The starting design was a 121-residue nanobody set against an LLM class flavin-dependent oxidoreductase from Actinomycetes, or possibly one domain of it. All structures and binding changes described here were computed, and none was observed in an experiment.

Target sequence: MRPFRFGVALVAPGSRAEWMDKCRKAEDLGYDVVGVVDHLGRVAPVPALLLAAEATERVRLNTYVLNASFHNPVLLARDLAGLDQFTGGRLEVGIGAGYVRAEFEAAGIEWGTPGQRFDRVVRAVTELERAHEPRPPLLLGGRGDRMLTFAAEHADTIAFTGTAPGAAEGRLALAGPAARAPPGGRG

Starting nanobody: QVQLQESGGGLVQAGGSLRLSCAASGRTSGVDLMGWFRQAPGTEREFVAAIWVDNGGAYYADSVKGRFTISIDKAKNTVYLQMNSLKPEDTAVYYCAAIELRGPDSATDYWGQGTQVTVSS

Co-folded model of the target and the binder:
């Protein structure tokens, strides 16, 4: 039986010191994973996770979850490679299709159809797989049949989120597909 | 659930100002993002402005940047839209929205009934 890992999805506060202390406290409390959300008006995952890595020793660092539509897939893969390198291989990558239309409109990004948003996830994962060997552990967000099929073929981790009133933050339970261990121990 | 009540709409001359209010009631503790959308006759509803409840981070549609300001009074669960330098093109029904994030890939949206803003030339 594969054990669950427990994580926390966090929003970085405005100060560097507060953010680093928050990350350190999450590690000290025994969380396995610190995740950072990807929403307009929030500190983005890459800078927040670089600081999280500096503040912590062991905790896994997760982009939870990147909105595939926010990023050029080739440039995203480059940024994630750097993040994985500078975090000492503690990176895990979460990617989803995006689900807050207001953010797309504010950023000048076409909302598209559900299928088009799914295709952007496929492109992001494809470029990640081309750019990284070994690829960081992958988590996919989404609920449609196409996304679930794609996740069964490509994802390493499933996340379960508890609902927390009044915050984008929340506890996570993470499990890999049956019979697979999460990728880890990268140097 | 979350109920939203807009107020403050009306008729105004071009170049004028209006302030819209949206009072949220019910189970508001789960609301992460609040915002304004608008719909003119014969068009689709379009984004205007949004604000994160927890830290006040705000963002705007290009068409209103520099003229509109969104703000929140967390104690009153009320979101405001200050609309300055109004143009006839701003004429629309303005809808308040509240968004509850349910996980990494889903959200629940709540909508008000709308308030009419009419800008005469």
């Amino acid at each position: 039986m594969r054990p669950f890992r427990f994580g926390v999805a966090l929003v970085a506060p405005g100060s560097r010191a507060e953010w680093m202390d928050k990350c350190r406290k999450a590690e000290d409390l025994g969380y396995d994973v610190v995740g950072v959300v990807d929403h307009l008006g929030r500190v983005a995952p890459v800078p927040a996770l670089l600081l999280a890595a500096e503040a912590t020793e062991r905790v896994r660092l997760n982009t939870y979850v990147l909105n595939a539509s926010f990023h050029n897939p080739v440039l995203l893969a480059r940024d994630l490679a750097g993040l994985d390198q500078f975090t000492g291989g503690r990176l895990e990558v979460g990617i989803g299709a995006g689900y807050v239309r207001a953010e797309f409109e504010a950023a000048g990004i076409e909302w598209g159809t559900p299928g088009q948003r799914f295709d952007r996830v496929v492109r992001a994962v494809t470029e990640l797989e081309r750019a990284h060997e070994p690829r960081p552990p992958l988590l996919l967000g989404g609920r449609g049949d196409r996304m679930l099929t794609f996740a069964a073929e490509h994802a390493d981790t499933i996340a379960f989120t508890g609902t927390a009133p009044g915050a984008a933050e929340g506890r996570l339970a993470l499990a890999g597909p049956a019979a697979r261990a999460p990728p880890g121990g990268r140097g | 659930q979350v109920q939203l009540q807009e107020s403050g709409g009306g008729l105004v001359q071009a170049g004028g100002s209006l302030r819209l209010s949206c009072a949220a009631s019910g189970r508001t503790s789960g609301v992460d993002l609040m915002g304004w959308f608008r719909q003119a006759p014969g068009t689709e509803r379009e984004f205007v402005a949004a604000i994160w409840v927890d830290n006040g981070g705000a963002y705007y549609a290009d068409s209103v940047k520099g003229r509109f300001t969104i703000s929140i009074d967390k104690a009153k669960n009320t979101v405001y839209l200050q609309m300055n330098s109004l143009k006839p093109e701003d004429t629309a029904v303005y809808y308040c929205a509240a968004i509850e994030l349910r996980g990494p890939d889903s959200a629940t949206d709540y909508w008000g009934q709308g308030t009419q803003v009419t800008v005469s030339s």

Residues are numbered sequentially along each chain, without an antibody numbering scheme. The nanobody sat mostly on target loops. In its CDR2, Trp52 and Asp54 met the target's His39 to Arg42 stretch, while Tyr59 joined framework Phe47 against a target helix bearing Ala102 and Ala106. In CDR3, Leu101, Gly103 and Ala107 gathered around target Tyr99, Pro104 lay against target Tyr64 and Val65, and Asp105 reached target Gly141 and Gly142.

Each variant was made by editing the best nanobody so far, the incumbent, and was compared with it.

## Variant 1: position 58

Ala58→Val enlarged a CDR2 residue that had no steady contact with the target. The variant ranked far worse and could not be placed reliably. With no contact to lose, the interface offered no explanation.

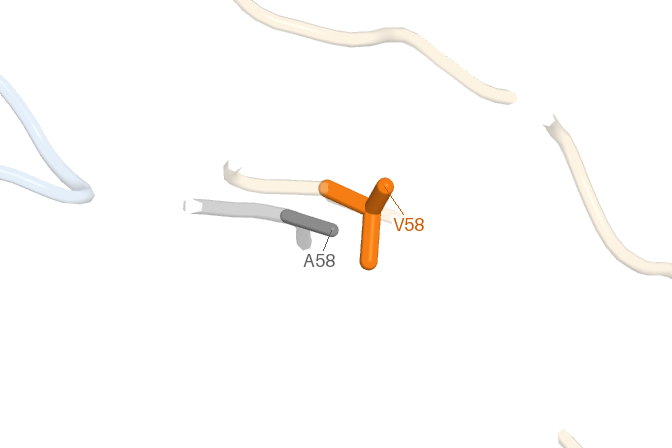
Ala58→Val, with the old side chain gray and the new one orange; target residues, blue in close-ups, are too distant to be drawn here. Here and below, any dashes link polar atoms that lie close in one sampled model; some don't hold up in repeat predictions, and the text doesn't count them.

## Variant 2: positions 54 and 105

Asp54→Ser replaced the salt-bridge partner of target Arg42. Asp105→Phe replaced a residue that lay against target Gly141 and Gly142 and hydrogen-bonded to the latter's backbone.

The pair was predicted to bind far worse, and its pose was uncertain. Serine cannot form a salt bridge and a phenyl ring cannot replace a carboxylate's hydrogen bond, so either edit could have contributed.

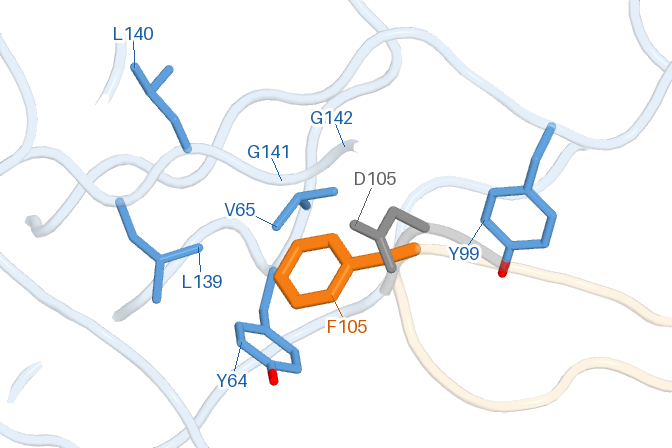
Asp105→Phe with target Tyr64, Val65, Tyr99, Gly141 and Gly142.

## Variant 3: positions 30 and 54

Gly30→Phe added a ring where CDR1 grazed target Pro165 and Gly166, and Asp54→Gly removed the side chain paired with target Arg42.

By the score, this variant was far inferior. No dependable binding mode emerged. The missing charge, the added bulk or altered loop flexibility might have been responsible.

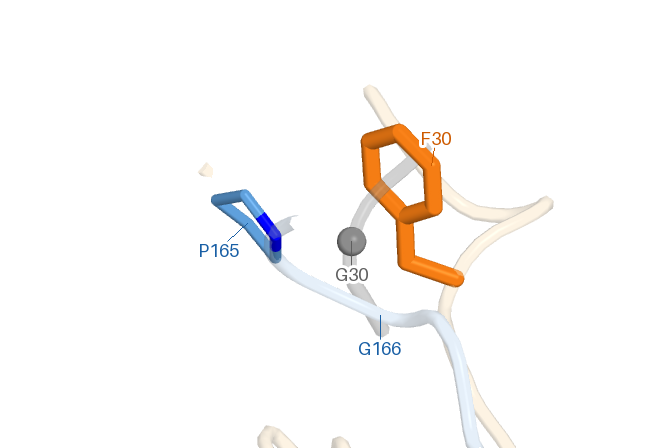
Gly30→Phe with target Pro165 and Gly166.

## Variant 4: positions 59 and 101

Tyr59→Leu changed the ring covering target Leu40, Ala102, Glu103 and Ala106. Leu101→Ile altered a residue resting on target His39 and Tyr99.

The variant ranked worse, with no settled placement. Both positions stayed hydrophobic, so shape may have mattered: leucine lacks tyrosine's flat face, and isoleucine branches closer to the backbone than leucine.

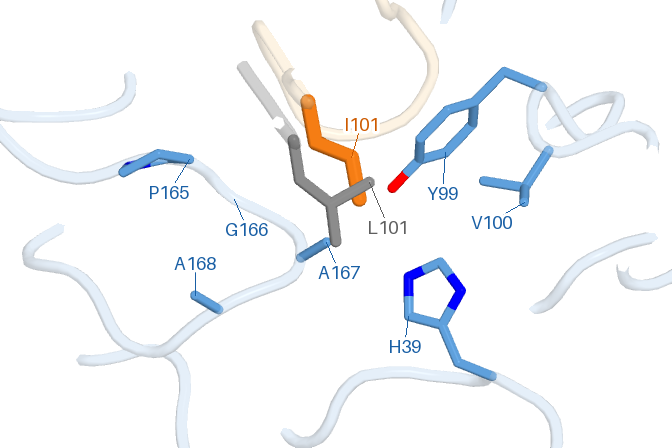
Leu101→Ile with target His39, Tyr99, Val100 and Ala167.

## Variant 5: positions 52 and 107

Trp52→Tyr shrank a residue that touched target His39, Gly41 and Arg42 and hydrogen-bonded to the backbone of target Leu40. Ala107→Tyr enlarged one beside target Tyr99.

Predicted binding was far worse, and the complex was poorly defined. Tyrosine might have failed to reproduce the indole's hydrogen bond at 52, or been too large at 107.

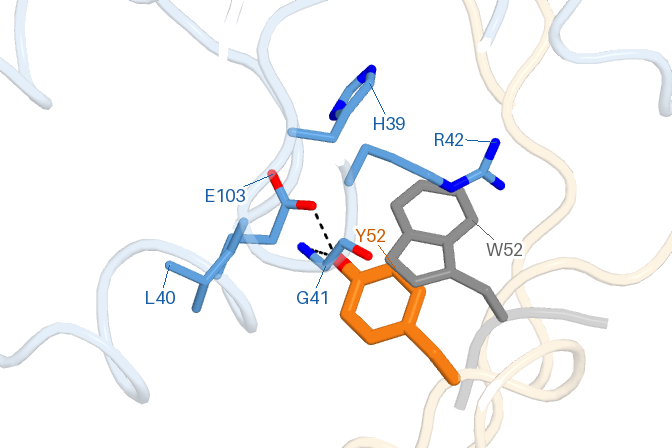
Trp52→Tyr with target His39, Leu40, Gly41 and Arg42.

## Variant 6: position 107

Ala107→Val added two methyl groups to a residue in contact with target Tyr99. This variant was inferior by the score.

Valine still touched that tyrosine, but binder Asp105 lost its contact with target Gly141 and its hydrogen bond to target Gly142. The edit may have shifted this version of CDR3, keeping a local contact at a neighbor's expense.

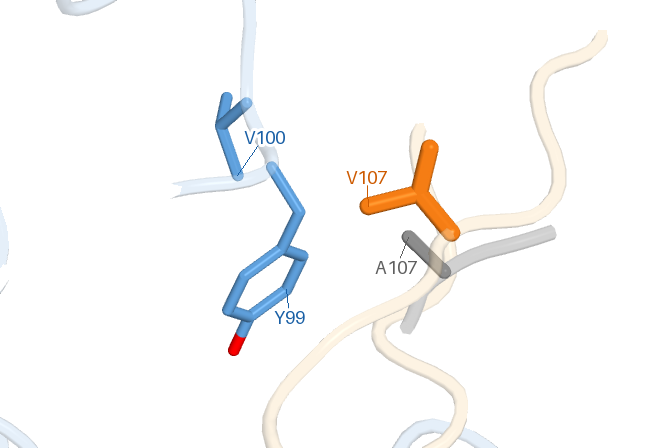
Ala107→Val with target Tyr99 and Val100.

## Variant 7: positions 59 and 105

Tyr59→Phe removed the hydroxyl from the ring lying on target Leu40 and the helix. Asp105→Gln lengthened and neutralized the residue at target Gly141 and Gly142.

Together they ranked worse, leaving the nanobody's position in doubt. The hydroxyl, the short carboxylate or both may have been useful.

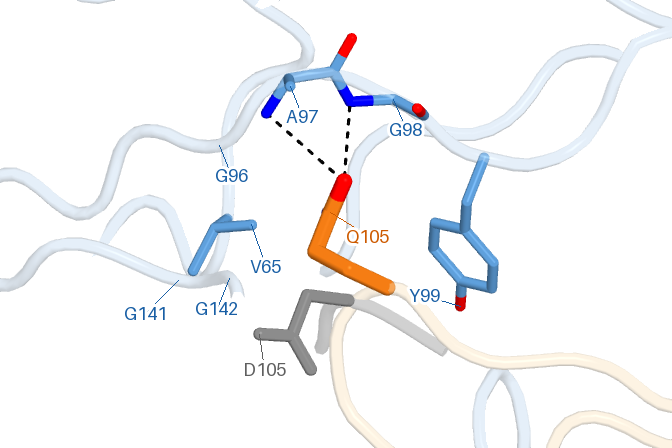
Asp105→Gln with target Val65, Tyr99, Gly141 and Gly142.

## Variant 8: positions 30 and 101

Gly30→Ser added a small side chain at the fringe near target Pro165 and Gly166. Leu101→Gln put an amide in place of the hydrocarbon touching target His39 and Tyr99.

The variant was predicted to bind worse and had no trustworthy pose. A polar group could be a poor substitute against those rings, although the serine's effect was not separated.

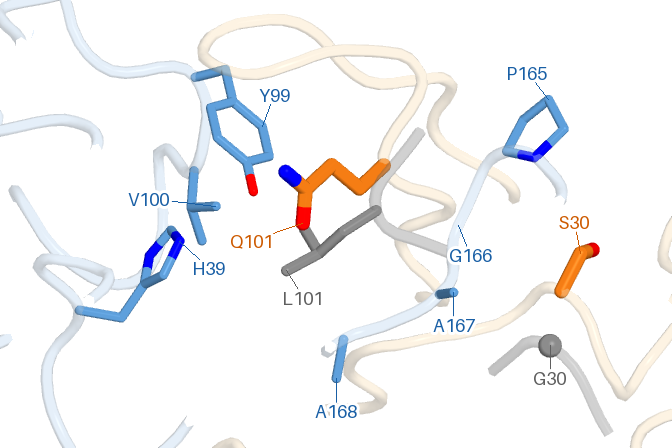
Leu101→Gln and Gly30→Ser with target His39, Tyr99, Pro165 and Gly166.

## Variant 9: position 59

Tyr59→Trp widened the ring that spanned target Leu40, Ala102, Glu103 and Ala106. On its own, this edit ranked far worse, and the model could not settle on a complex. Aromatic character was evidently not enough, and the site may have suited tyrosine's particular outline.

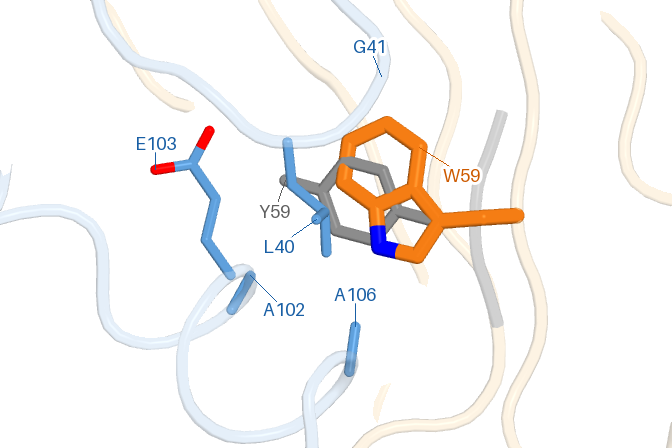
Tyr59→Trp with target Leu40, Ala102, Glu103 and Ala106.

## Variant 10: positions 52 and 103

Trp52→Gln removed the indole from the target's His39 to Arg42 loop. Gly103→Leu added a side chain to a residue whose backbone hydrogen-bonded to target Tyr99.

The result was far inferior by the score, with no reliable placement. Glutamine offers much less surface than tryptophan, and leucine may have crowded CDR3 or restricted its backbone.

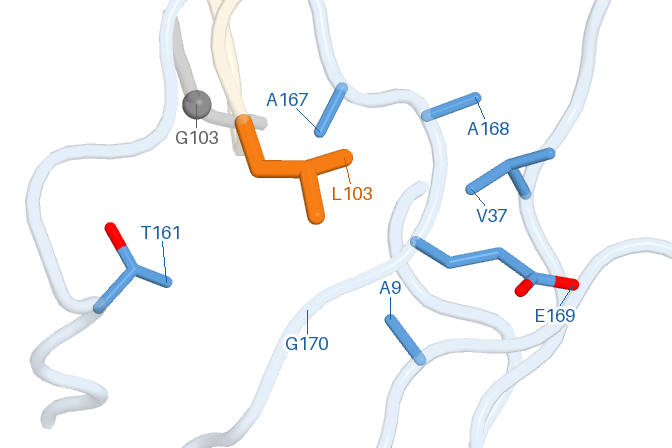
Gly103→Leu with target Ala9, Val37, Thr161 and Ala167.

## Variant 11: position 105

Asp105→His replaced the acid that met target Gly141 and hydrogen-bonded to target Gly142. The variant was predicted to bind far worse, and its pose was unresolved.

This single edit supported a preference for aspartate. A small anion can accept hydrogen bonds from backbone amides, which a bulkier, mostly neutral imidazole might do less well.

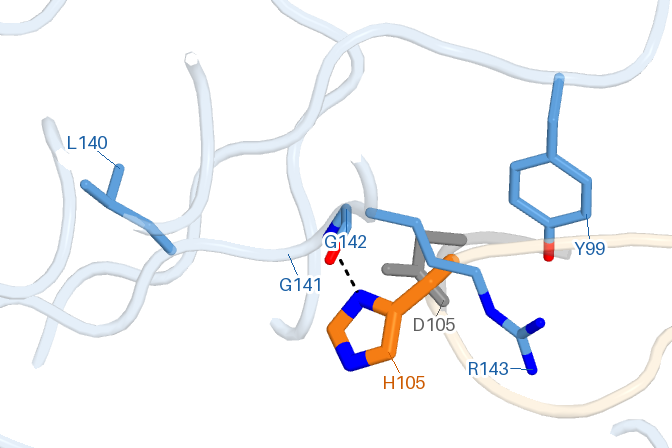
Asp105→His with target Tyr99, Gly141, Gly142 and Arg143.

## Variant 12: positions 29 and 54

Ser29→Ala changed a CDR1 residue with no persistent target contact, while Asp54→Tyr replaced the acid facing target Arg42.

The variant ranked far worse and could not be positioned with confidence. All three replacements of Asp54 had now fared badly, suggesting that the charge pair mattered, though each had come with another edit.

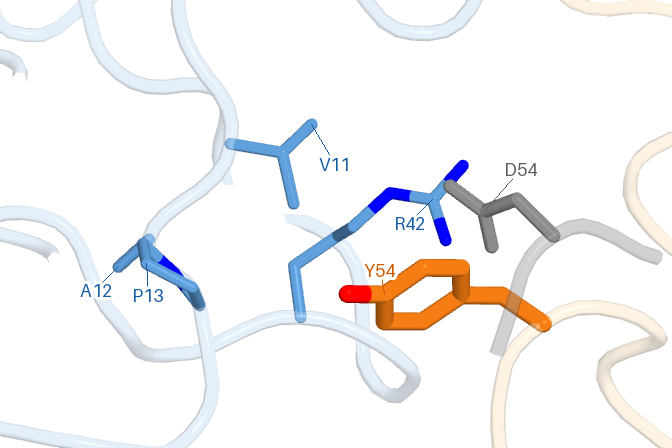
Asp54→Tyr with target Val11, Ala12, Pro13 and Arg42.

## Variant 13: position 104

Pro104→Phe exchanged the compact CDR3 residue on target Tyr64 and Val65 for an aromatic one. The variant ranked far better and became the incumbent.

Phenylalanine kept both contacts and also reached target Gly141 and Ala159. Binder Asn55 gained a hydrogen bond to target Arg42, while binder Asp105 lost its contact with target Gly141 and its hydrogen bond to target Gly142. The ring probably filled nonpolar space that proline had left open, and removing proline may also have let the loop adjust.

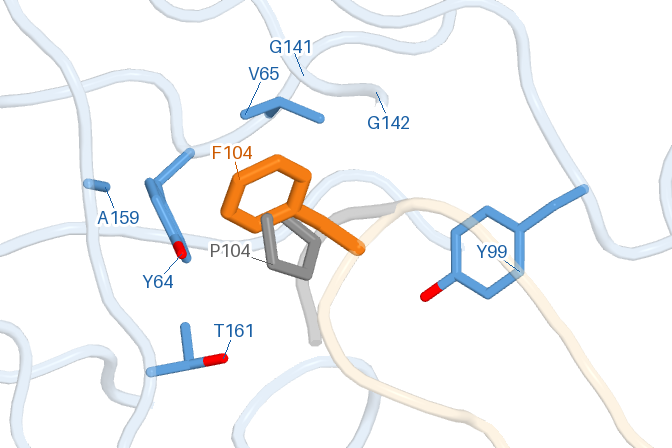
Pro104→Phe with target Tyr64, Val65, Gly141 and Ala159.

## Variant 14: positions 59 and 101

In the new incumbent, Tyr59→Gln replaced a ring touching target Leu40, Glu103 and Ala106. Leu101→Ile changed a residue that now met target Tyr99, Val100 and Ala167.

Binding was predicted to be far worse, with no clear pose. As in variant 4, losing the ring or moving the branch could have spoiled the fit.

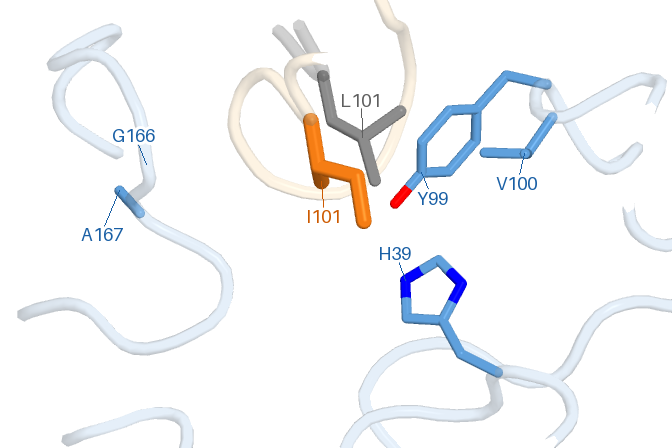
Leu101→Ile with target His39, Tyr99, Val100 and Ala167.

## Variant 15: positions 58 and 107

Ala58→Val enlarged a residue still lacking steady target contact, and Ala107→Thr changed one that now only brushed target Tyr99. The pair was superior by the score, and both edits joined Phe104 in the incumbent.

Val58 lightly touched target Gly41, Thr107 rested more fully on target Tyr99, and binder Tyr59 regained target Ala102. Closer packing may explain the gain, but neither edit can be credited alone. Valine at 58 had ranked far worse in the starting design, and valine at 107, similar in shape to threonine, had ranked worse. Their surroundings, now including Phe104, or threonine's hydroxyl may have made the difference.

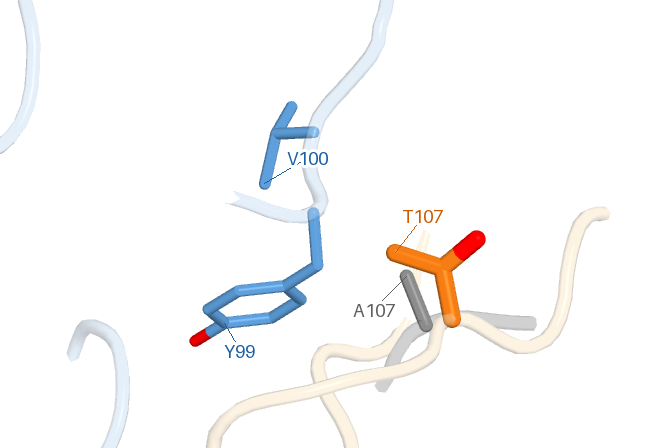
Ala107→Thr with target Tyr99 and Val100.

## Variant 16: positions 55 and 102

Asn55→Asp charged the residue hydrogen-bonded to target Arg42. Arg102→Lys changed a CDR3 residue that skimmed target Tyr99. The variant ranked better, and both edits were carried forward.

Asp55 formed a salt bridge with target Arg42, and Lys102 made glancing contact with target Tyr99 and Arg143. Binder Asp54 lost its own bridge, and binder Trp52 lost contact with target Gly41. Position 55 may have been better placed to pair with the arginine, although the lysine could also have contributed.

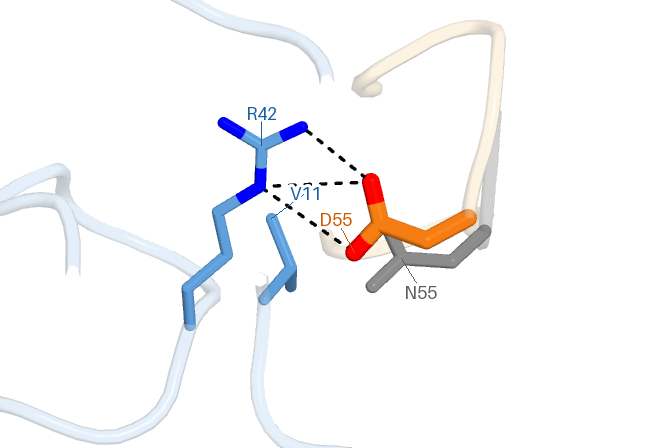
Asn55→Asp with target Val11 and Arg42.

## Variant 17: position 52

Trp52→Gln replaced the indole that touched target His39, Arg42 and Ala167 and hydrogen-bonded to the backbone of target Leu40.

The variant was predicted to bind far worse, and no convincing complex was found. Glutamine can donate a hydrogen bond, so the tryptophan's broad, rigid surface was probably important too.

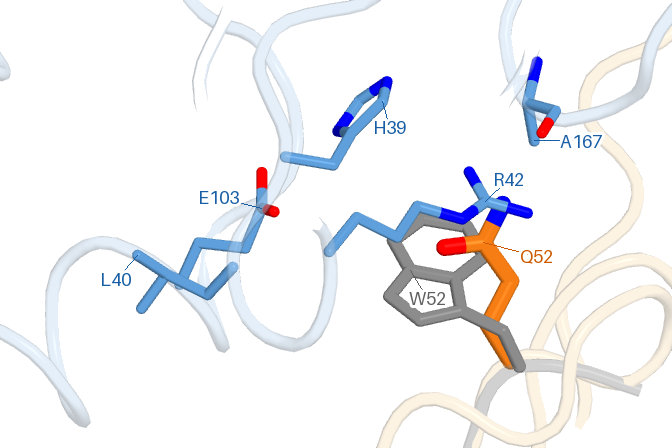
Trp52→Gln, laid onto the earlier design's pose, with target His39, Leu40, Arg42 and Ala167.

## The final design

Variant 16 was the best overall, carrying Asn55→Asp, Ala58→Val, Arg102→Lys, Pro104→Phe and Ala107→Thr. It ranked far better than the start, and its interface was predicted with confidence.

Final nanobody: QVQLQESGGGLVQAGGSLRLSCAASGRTSGVDLMGWFRQAPGTEREFVAAIWVDDGGVYYADSVKGRFTISIDKAKNTVYLQMNSLKPEDTAVYYCAAIELKGFDSTTDYWGQGTQVTVSS

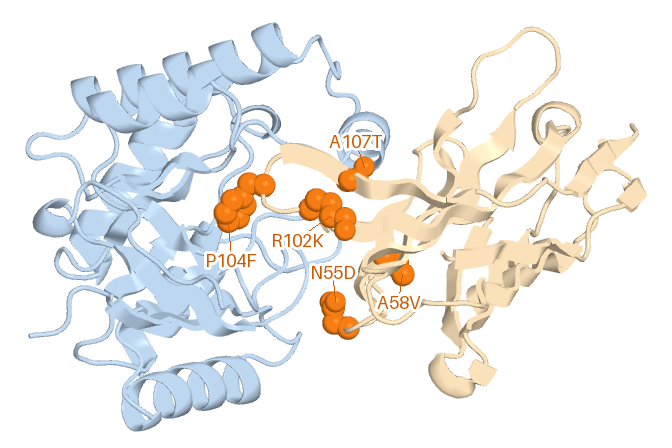
The final complex, with the target pale blue, the binder pale orange and side chains that differ from the start as orange spheres.

## What this target wants

The predictions favored an aromatic ring at binder position 104, against target Tyr64, Val65 and Gly141. Phenylalanine there gave the only large gain. They also favored keeping Trp52 on the target's His39 to Arg42 loop and Tyr59 across target Leu40 and the helix, where framework Phe37 and Phe47 added contact.

Acids were favored opposite the target's arginines. In the final model, binder Asp55 paired with target Arg42, and binder Asp105 paired with target Arg143 and hydrogen-bonded to its backbone. Around target Tyr99, the favored set was Leu101, Gly103 with its backbone hydrogen bond, and a modest side chain such as Thr107, though the evidence came largely from paired edits.

The predictions argued against replacing Trp52, Tyr59 or Asp105, even with similar residues, and against leaving target Arg42 without an acidic partner. As position 58 showed, an edit that ranked poorly in one design could still belong to a better one.